Researcher: How can a small helical binder grip a surface where greasy side chains lie among charged ones, which are costly to take out of water? That is the problem at this site on archaeal DNA-directed RNA polymerase subunit Rpo7.

The target sequence is: MFEVVRVRDKIRVPPTKLGSKMKKALLEIAQEQYEGLVDEDIGIIVAVINAKKVGEGKIVPGDGAVYYKAELEFLAFRPKLHEVVEGLVTETAEFGLFVRVGPMDGLIHVSQIMDEYLNYDSKNSMFISKETKQKIGLNDKVLARIVSISLKGTLADSKLGLTMRQPFLGKLQWVEQQIKDVRSGKAKEKKEKAAKSKAKPQKQAKKERGGKK

The starting minibinder, 71 residues long, is: MRDKIEQLRQVLEQMPSDRIIESLIEYFEEEAENPESEESREEAEESLRNLRRQKRIRKILRRLKAEEEAQ

Predicted starting complex, target first:
């Protein structure tokens, strides 16, 4: 998801911006030049956090500007395959959920929502599980895994494919409950194993101590 | 300046909250210590690295936002 990235690049400072506020000028120029760009290696440049000149400027004959090497600090969004990310459901359709993940748009196909039969309620912009009556739709926050990345030259053309069809993915509310249930189950299981292991103390006792928070 | 403050606020809203991050870290720490397979351990470790990075980034962004607001 989000990362802080440091790079060095040359920044052209026109004569009108030369002066005592050089750091501010470099930052403003870098923001105009880089923010919103999609780079194959950095990802999407969401913000330029800092710009610092490195060494002395160079004057190019015939150009009234000064070129500085600058150390730039970017806030970037860099999607990775199989990464777990948080998103917001912004739209629904019969075929799935449209999800905003940082600056990018993604799709969770209906087959990737969960391993249950889902009814689409277009009136309320949600899916409802027939078996459990769980609901997921518009304005819900979700945890999903990235399964495909289409990073194009513009943000508008860039898309993510997402899934929630595995343990500890889905609506944030469900994930929190699932975590709580697993912890309750593991605590009960450890008590049962501890009772049994009084007769056969082995590796389980060591793991049980190491697993406490 | 004010545009930068709003930009930082919007990015923070797009990230998991500290409460969610901390809950997931606790879960994946336990999964990494008691995995069902080496693949499950590796997935949990990668999830932990990502969640810990996001926790650090949220702290940095809150600091930067507070600095901009003080100007």
């Amino acid at each position: 998801m989000f990362e802080v990235v440091r790079v060095r690049d040359k920044i052209r400072v026109p004569p009108t911006k030369l002066g005592s506020k050089m750091k501010k000028a470099l930052l403003e120029i870098a923001q105009e030049q880089y923010e919103g760009l999609v780079d194959e290696d950095i990802g999407i440049i969401v913000a330029v956090i800092n710009a610092k000149k490195v060494g002395e400027g160079k004057i190019v004959p015939g150009d009234g500007a000064v070129y500085y090497k600058a150390e730039l600090e970017f806030l970037a969004f860099r999607p990775k395959l199989h990464e777990v990310v948080e998103g917001l459901v912004t739209e629904t359709a019969e075929f799935g959920l449209f999800v905003r993940v940082g600056p990018m748009d993604g799709l969770i196909h209906v087959s990737q929502i969960m391993d249950e039969y889902l009814n689409y309620d277009s009136k309320n912009s949600m899916f409802i599980s027939k078996e459990t009556k769980q609901k997921i739709g518009l304005n819900d926050k979700v945890l999903a895994r990235i399964v495909s990345i289409s990073l194009k030259g513009t943000l508008a053309d860039s898309k993510l494919g997402l899934t929630m069809r595995q343990p500890f993915l889905g609506k944030l509310q469900w994930v929190e409950q699932q975590i709580k249930d697993v912890r309750s189950g593991k605590a009960k299981e450890k008590k049962e194993k501890a009772a049994k292991s009084k007769a056969k103390p082995q590796k389980q006792a060591k793991k049980e101590r190491g697993g406490k928070k | 300046m004010r545009d930068k403050i709003e930009q930082l606020r919007q990015v923070l809203e797009q990230m998991p909250s500290d409460r969610i991050i901390e809950s997931l870290i606790e879960y994946f720490e336990e999964e990494a210590e008691n995995p069902e397979s080496e693949e499950s351990r590796e997935e949990a470790e990668e999830s932990l690295r990502n969640l810990r990075r996001q926790k650090r980034i949220r702290k940095i962004l809150r600091r930067l936002k507070a600095e901009e607001e003080a100007q």

Modeller: It has to cover the nonpolar patches while leaving polar groups a partner. All structures and outcomes here are computed predictions, with no laboratory measurement behind them.

Researcher: Binder Phe28, in helix 2, has no lasting target contact. What does phenylalanine 28 to tyrosine do?

Modeller: It is predicted to stabilize the complex greatly and becomes the running best, the basis for further mutants. Tyr28 and binder Ser47 both gain hydrogen bonds to target Arg145, so the added hydroxyl probably helps organize a polar cluster.

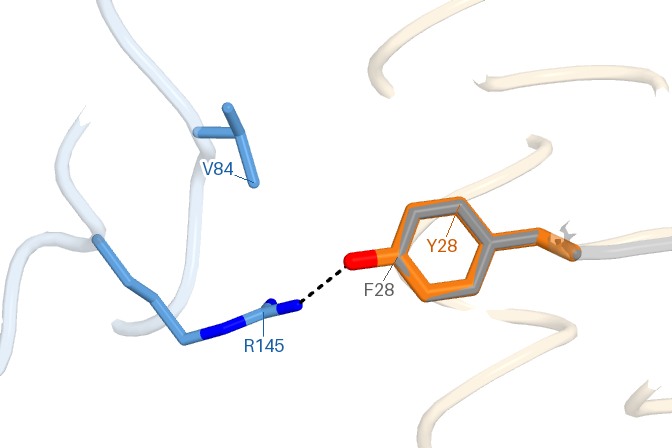
Phenylalanine 28 to tyrosine, with the old side chain gray, the new one orange, and target Val84 and Arg145 blue. Each close-up shows one of several predicted models, with close polar atoms joined by dashes; some don't hold up in repeat predictions, and the text doesn't count them.

Researcher: Loop residue Pro16 rests against target Met1, Glu86 and Leu143. What about proline 16 to alanine?

Modeller: That is computed to be strongly unfavorable. No reliable bound arrangement emerges; perhaps the proline ring holds the loop in shape.

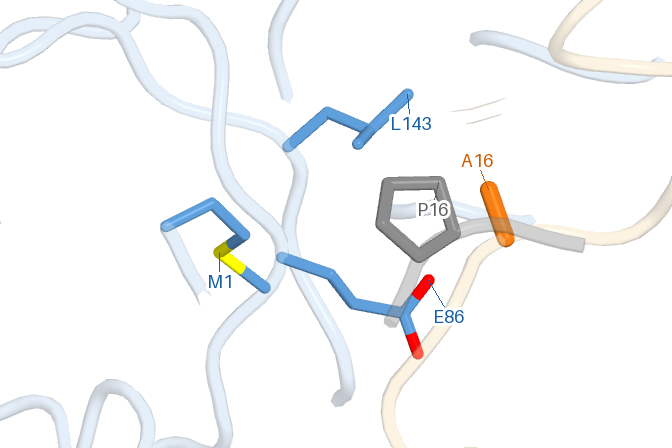
Proline 16 to alanine, overlaid on the earlier pose beside target Met1, Glu86 and Leu143.

Researcher: And serine 23 to aspartate with glutamate 46 to leucine? Ser23 touches target Ile179 and hydrogen-bonds to Arg183, while Glu46 meets target His82.

Modeller: The pair is predicted to destabilize the complex. Both keep their neighbors, Asp23 forms a salt bridge with target Arg183, and binder Glu43 gains one with target Arg145. These contacts don't explain the loss.

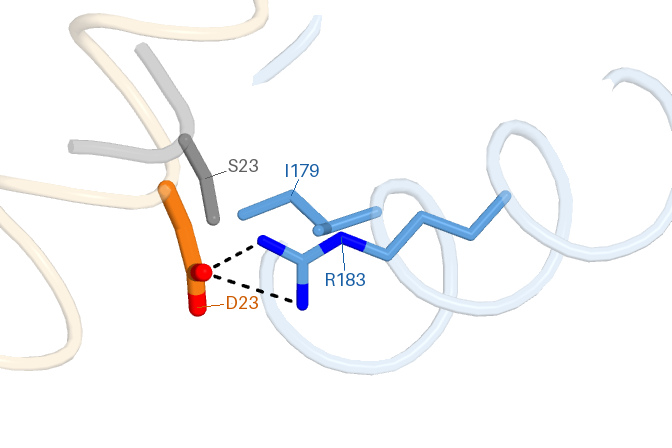
Serine 23 to aspartate, with target Ile179 and Arg183.

Researcher: In helix 3, Arg53 pairs with target Glu3 but lies against positive Lys80. How does arginine 53 to glutamate fare?

Modeller: Predicted stability is about the same, so Arg53 stays. The binder shifts, Glu53 pairs with target Lys80 and touches Met1, but now sits near negative Glu3. Attraction and repulsion seem to trade places.

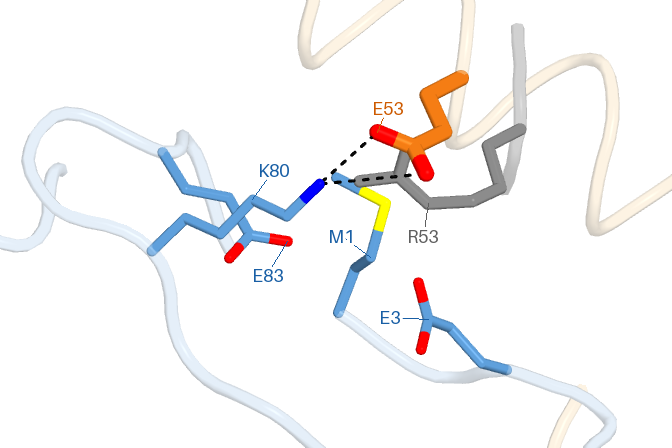
Arginine 53 to glutamate, with target Met1, Glu3, Lys80 and Glu83.

Researcher: Leu24, in helix 2, leans on target Phe168. What of leucine 24 to methionine?

Modeller: A large destabilization is predicted. Met24 meets target Val84 and Leu143 instead, and its flexible chain may fill this space less well than branched leucine.

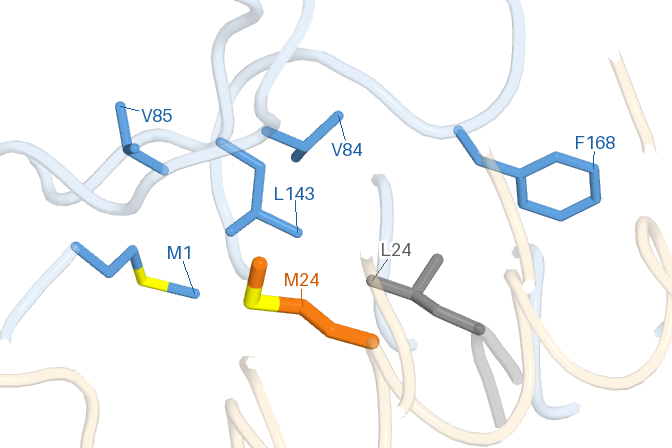
Leucine 24 to methionine, with target Val84, Leu143 and Phe168.

Researcher: What does proline 16 to glycine do where the ring meets target Met1, Glu86 and Leu143?

Modeller: It is computed to be highly unfavorable. The binder's placement becomes uncertain, plausibly because glycine removes the packing and loosens the loop.

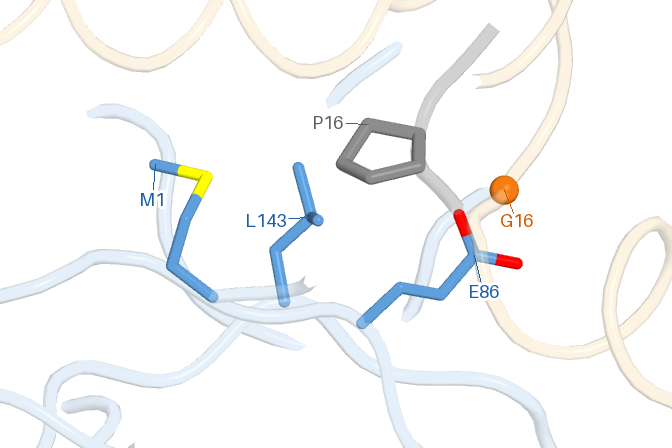
Proline 16 to glycine, with target Met1, Glu86 and Leu143.

Researcher: Asn50, in helix 3, touches target Glu83. And asparagine 50 to tyrosine?

Modeller: This mutant is predicted to destabilize the complex severely. There is no trustworthy pose to inspect, but the rigid ring may be too bulky here.

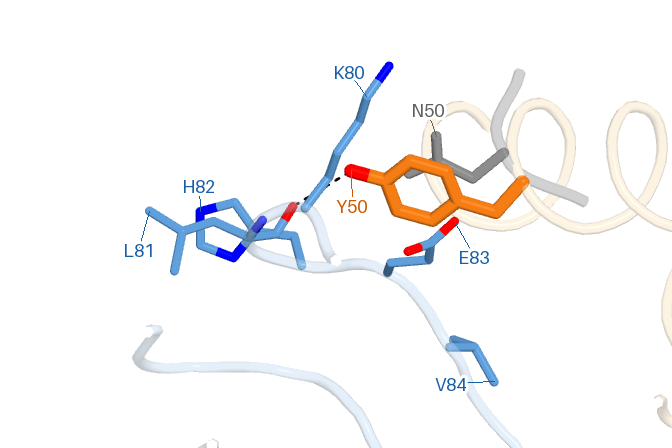
Asparagine 50 to tyrosine, with target Lys80, His82 and Glu83.

Researcher: How about proline 16 to tyrosine, beside target Met1, Glu86 and Leu143?

Modeller: The computed effect is very unfavorable, leaving no dependable pose. Since both smaller and larger replacements fare poorly, proline's backbone constraint probably matters.

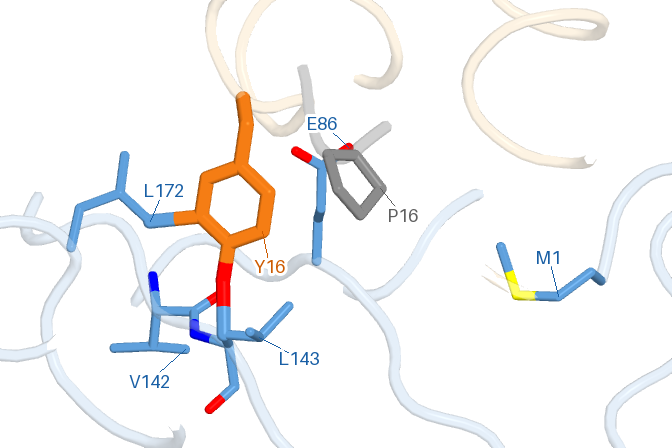
Proline 16 to tyrosine, with target Met1, Glu86, Leu143 and Leu172.

Researcher: In helix 1, Gln7 grazes target Val46 and Ala47, and Gln14 lies on target Phe2. What of glutamine 7 to tryptophan with glutamine 14 to isoleucine?

Modeller: Together they are predicted to destabilize the complex sharply. The binder cannot be placed with confidence, and neither mutation can be singled out.

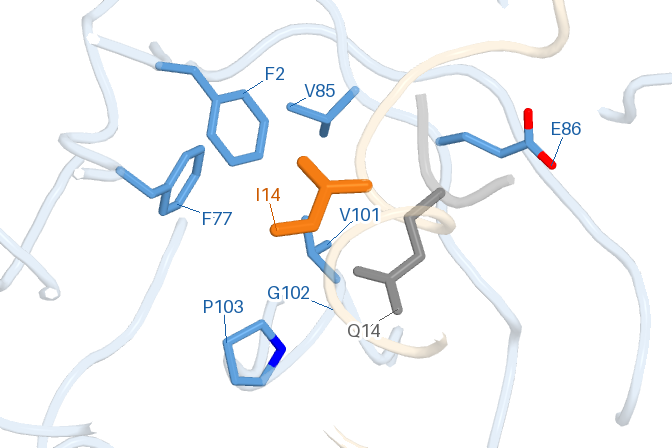
Glutamine 14 to isoleucine, with target Phe2, Glu86 and Gly102.

Researcher: And glutamine 14 to methionine with isoleucine 57 to valine? Both old residues touch target Phe2, and Ile57, in helix 3, also reaches target Glu3.

Modeller: That combination is computed to be unfavorable. Both still touch Phe2; Met14 adds target Gly102, while Val57 loses Glu3. Thinner packing at 57 could be responsible, though it isn't isolated.

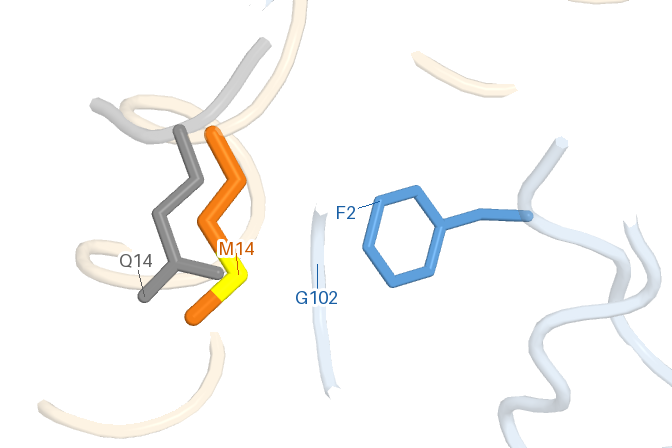
Glutamine 14 to methionine, with target Phe2 and Gly102.

Researcher: What does arginine 53 to valine do, given the arginine's contacts with target Glu3 and Lys80?

Modeller: It is predicted to destabilize the complex greatly, and no convincing pose results. As glutamate is tolerated, this charged spot seems to suit a longer, charged side chain. Valine is also a poor helix former.

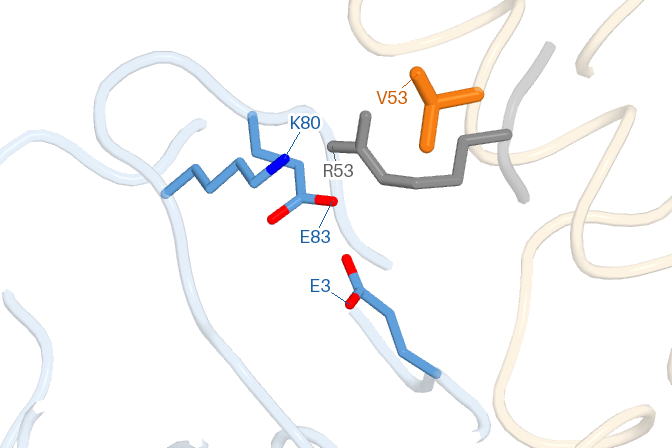
Arginine 53 to valine, with target Glu3, Lys80 and Glu83.

Researcher: Tyr27, in helix 2, sits against target Phe168. How does tyrosine 27 to methionine fare?

Modeller: It is computed to be favorable and joins the running best. Met27 keeps Phe168 and adds target Ile179 and Val182, suggesting that a flexible nonpolar chain fits this patch better. Binder Leu24 loses its Phe168 contact.

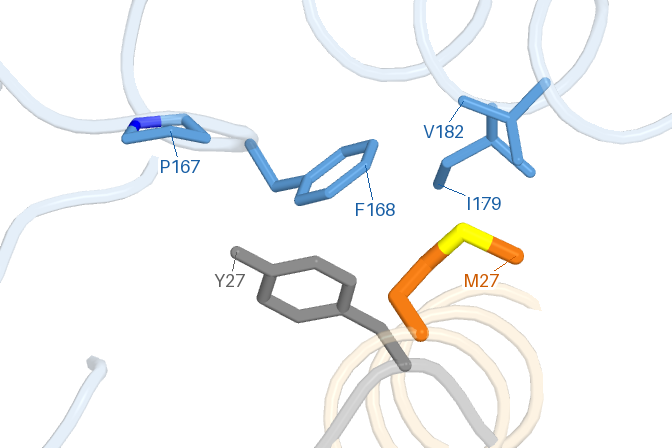
Tyrosine 27 to methionine, with target Pro167, Phe168, Ile179 and Val182.

Researcher: What about leucine 8 to tyrosine with asparagine 50 to leucine? Leu8, in helix 1, has no persistent target contact, and Asn50 touches target Glu83.

Modeller: The pair is predicted to stabilize the complex, and both enter the running best. Tyr8 brushes target Ile49 and Leu75, Leu50 lies along target Lys80 and Glu83, and binder Lys4 gains contact with target Leu27. Leucine may suit the charged residues' carbon stems, but the credit can't be divided.

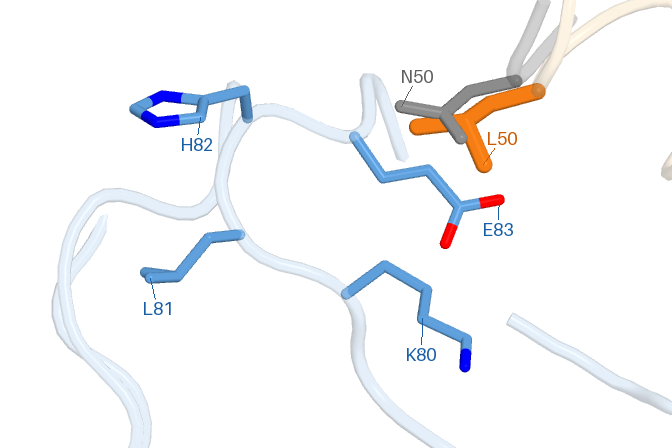
Asparagine 50 to leucine, with target Lys80, Leu81, His82 and Glu83.

Researcher: And proline 16 to alanine with glutamate 43 to leucine? Pro16 now touches target Glu86 and Leu143; Glu43, in helix 3, has a salt bridge to target Arg145.

Modeller: This mutant is computed to be strongly unfavorable. Ala16 makes a backbone hydrogen bond to Glu86 but loses the packing, while Leu43 touches target His82 and Arg145 without the bridge. The earlier alanine mutant makes proline's loss the likelier cause.

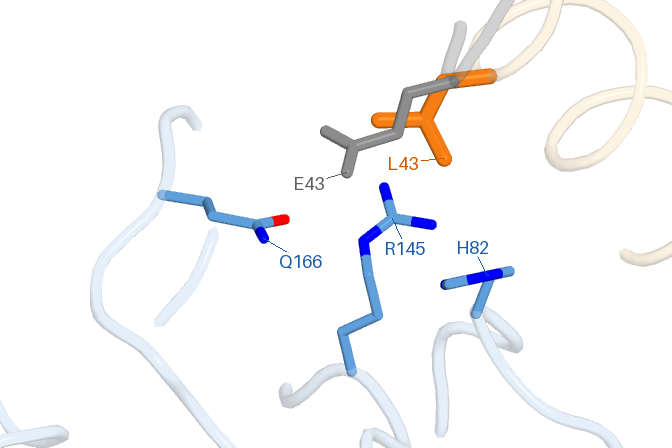
Glutamate 43 to leucine, with target His82, Arg145 and Gln166.

Researcher: What if glutamate 43 to leucine comes with leucine 64 to methionine? Glu43 pairs with target Arg145, and Leu64, further along helix 3, touches target Ile49.

Modeller: Little change is predicted, and neither is kept. Leu43 again meets His82 and Arg145, while Met64 just reaches target Val4. The salt bridge appears replaceable, unless the mutations offset each other.

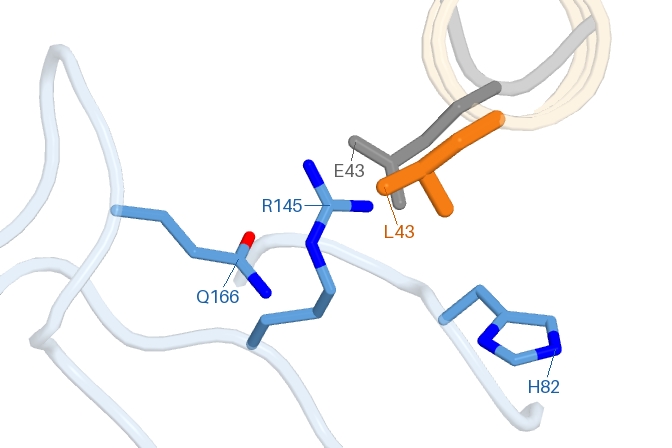
Glutamate 43 to leucine, beside target His82, Arg145 and Gln166.

Researcher: Glu13, in helix 1, skims target Glu86 and Lys141. What does glutamate 13 to glycine do?

Modeller: It is computed to be roughly neutral, so the running best stands. Gly13 skims the same residues, suggesting the side chain contributes little.

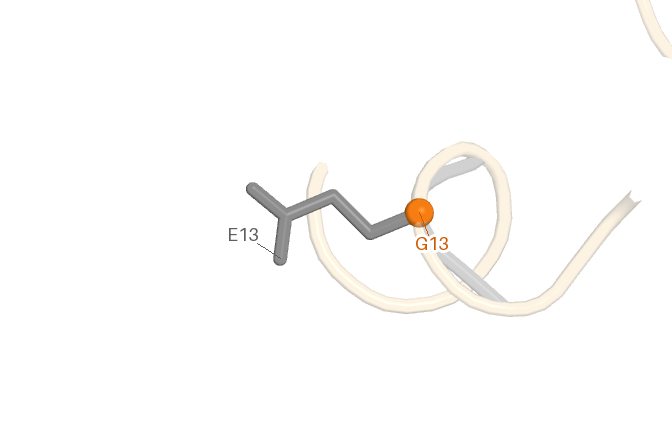
Glutamate 13 to glycine, with no target residue near enough to draw.

Researcher: Glu6, also in helix 1, has no consistent target contact. And glutamate 6 to valine?

Modeller: The prediction is a large destabilization. Val6 finds no steady partner either, but binder Lys4 loses its contact with target Leu27 and its hydrogen bond to target Ile49's backbone. Valine may disturb the start of the helix.

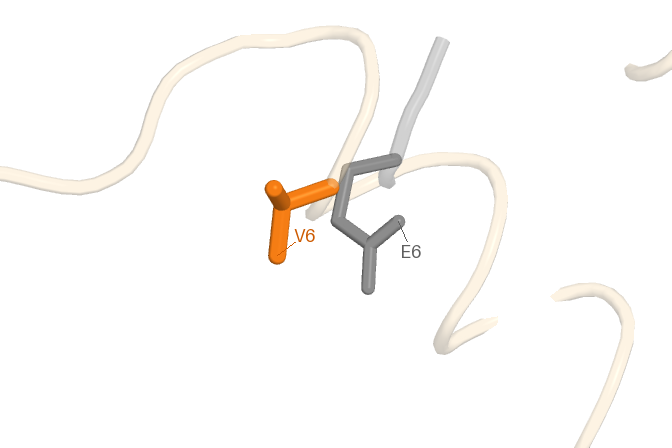
Glutamate 6 to valine, with no target residue close enough to show.

Researcher: What of glutamate 43 to glutamine with serine 47 to tyrosine? Both old residues hold target Arg145 from helix 3, by a salt bridge and a hydrogen bond respectively.

Modeller: They are computed to be very unfavorable together. Gln43 loses steady contact, and Tyr47 lies against target His82 and Arg145 without the hydrogen bond. Taking both polar partners from the arginine is a plausible cause, as is tyrosine's bulk.

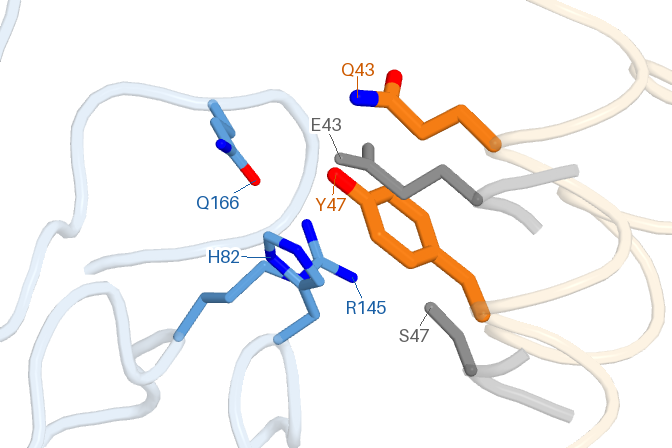
Serine 47 to tyrosine and glutamate 43 to glutamine, with target His82, Arg145 and Gln166.

Researcher: Which design is best overall?

Modeller: The one carrying Tyr8, Met27, Tyr28 and Leu50. Its interface is modelled with confidence, and its complex is predicted to be far more stable than the starting one.

Its sequence is: MRDKIEQYRQVLEQMPSDRIIESLIEMYEEEAENPESEESREEAEESLRLLRRQKRIRKILRRLKAEEEAQ

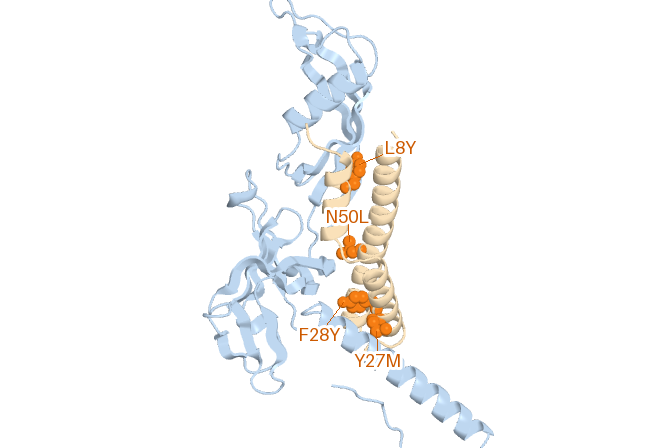
The whole final complex, target pale blue and binder pale orange, with side chains that differ from the start as orange spheres.

Researcher: So what does this target want from a binder?

Modeller: The predictions favor proline at binder position 16 against target Glu86 and Leu143, and a flexible nonpolar chain at 27 against target Phe168, Ile179 and Val182. They favor hydroxyls for target Arg145, from binder Tyr28 and probably Ser47. Binder Val11, Met15, Ile57 and Leu61 cover the patch around target Phe2 and Leu75. Position 53 accepts either charge, and leucine suits 50, at least alongside Tyr8.

They argue against replacing the binder's Pro16, and against methionine at 24, tyrosine at 50, or valine at helical positions 6 and 53, even though position 6 makes no steady contact with the target.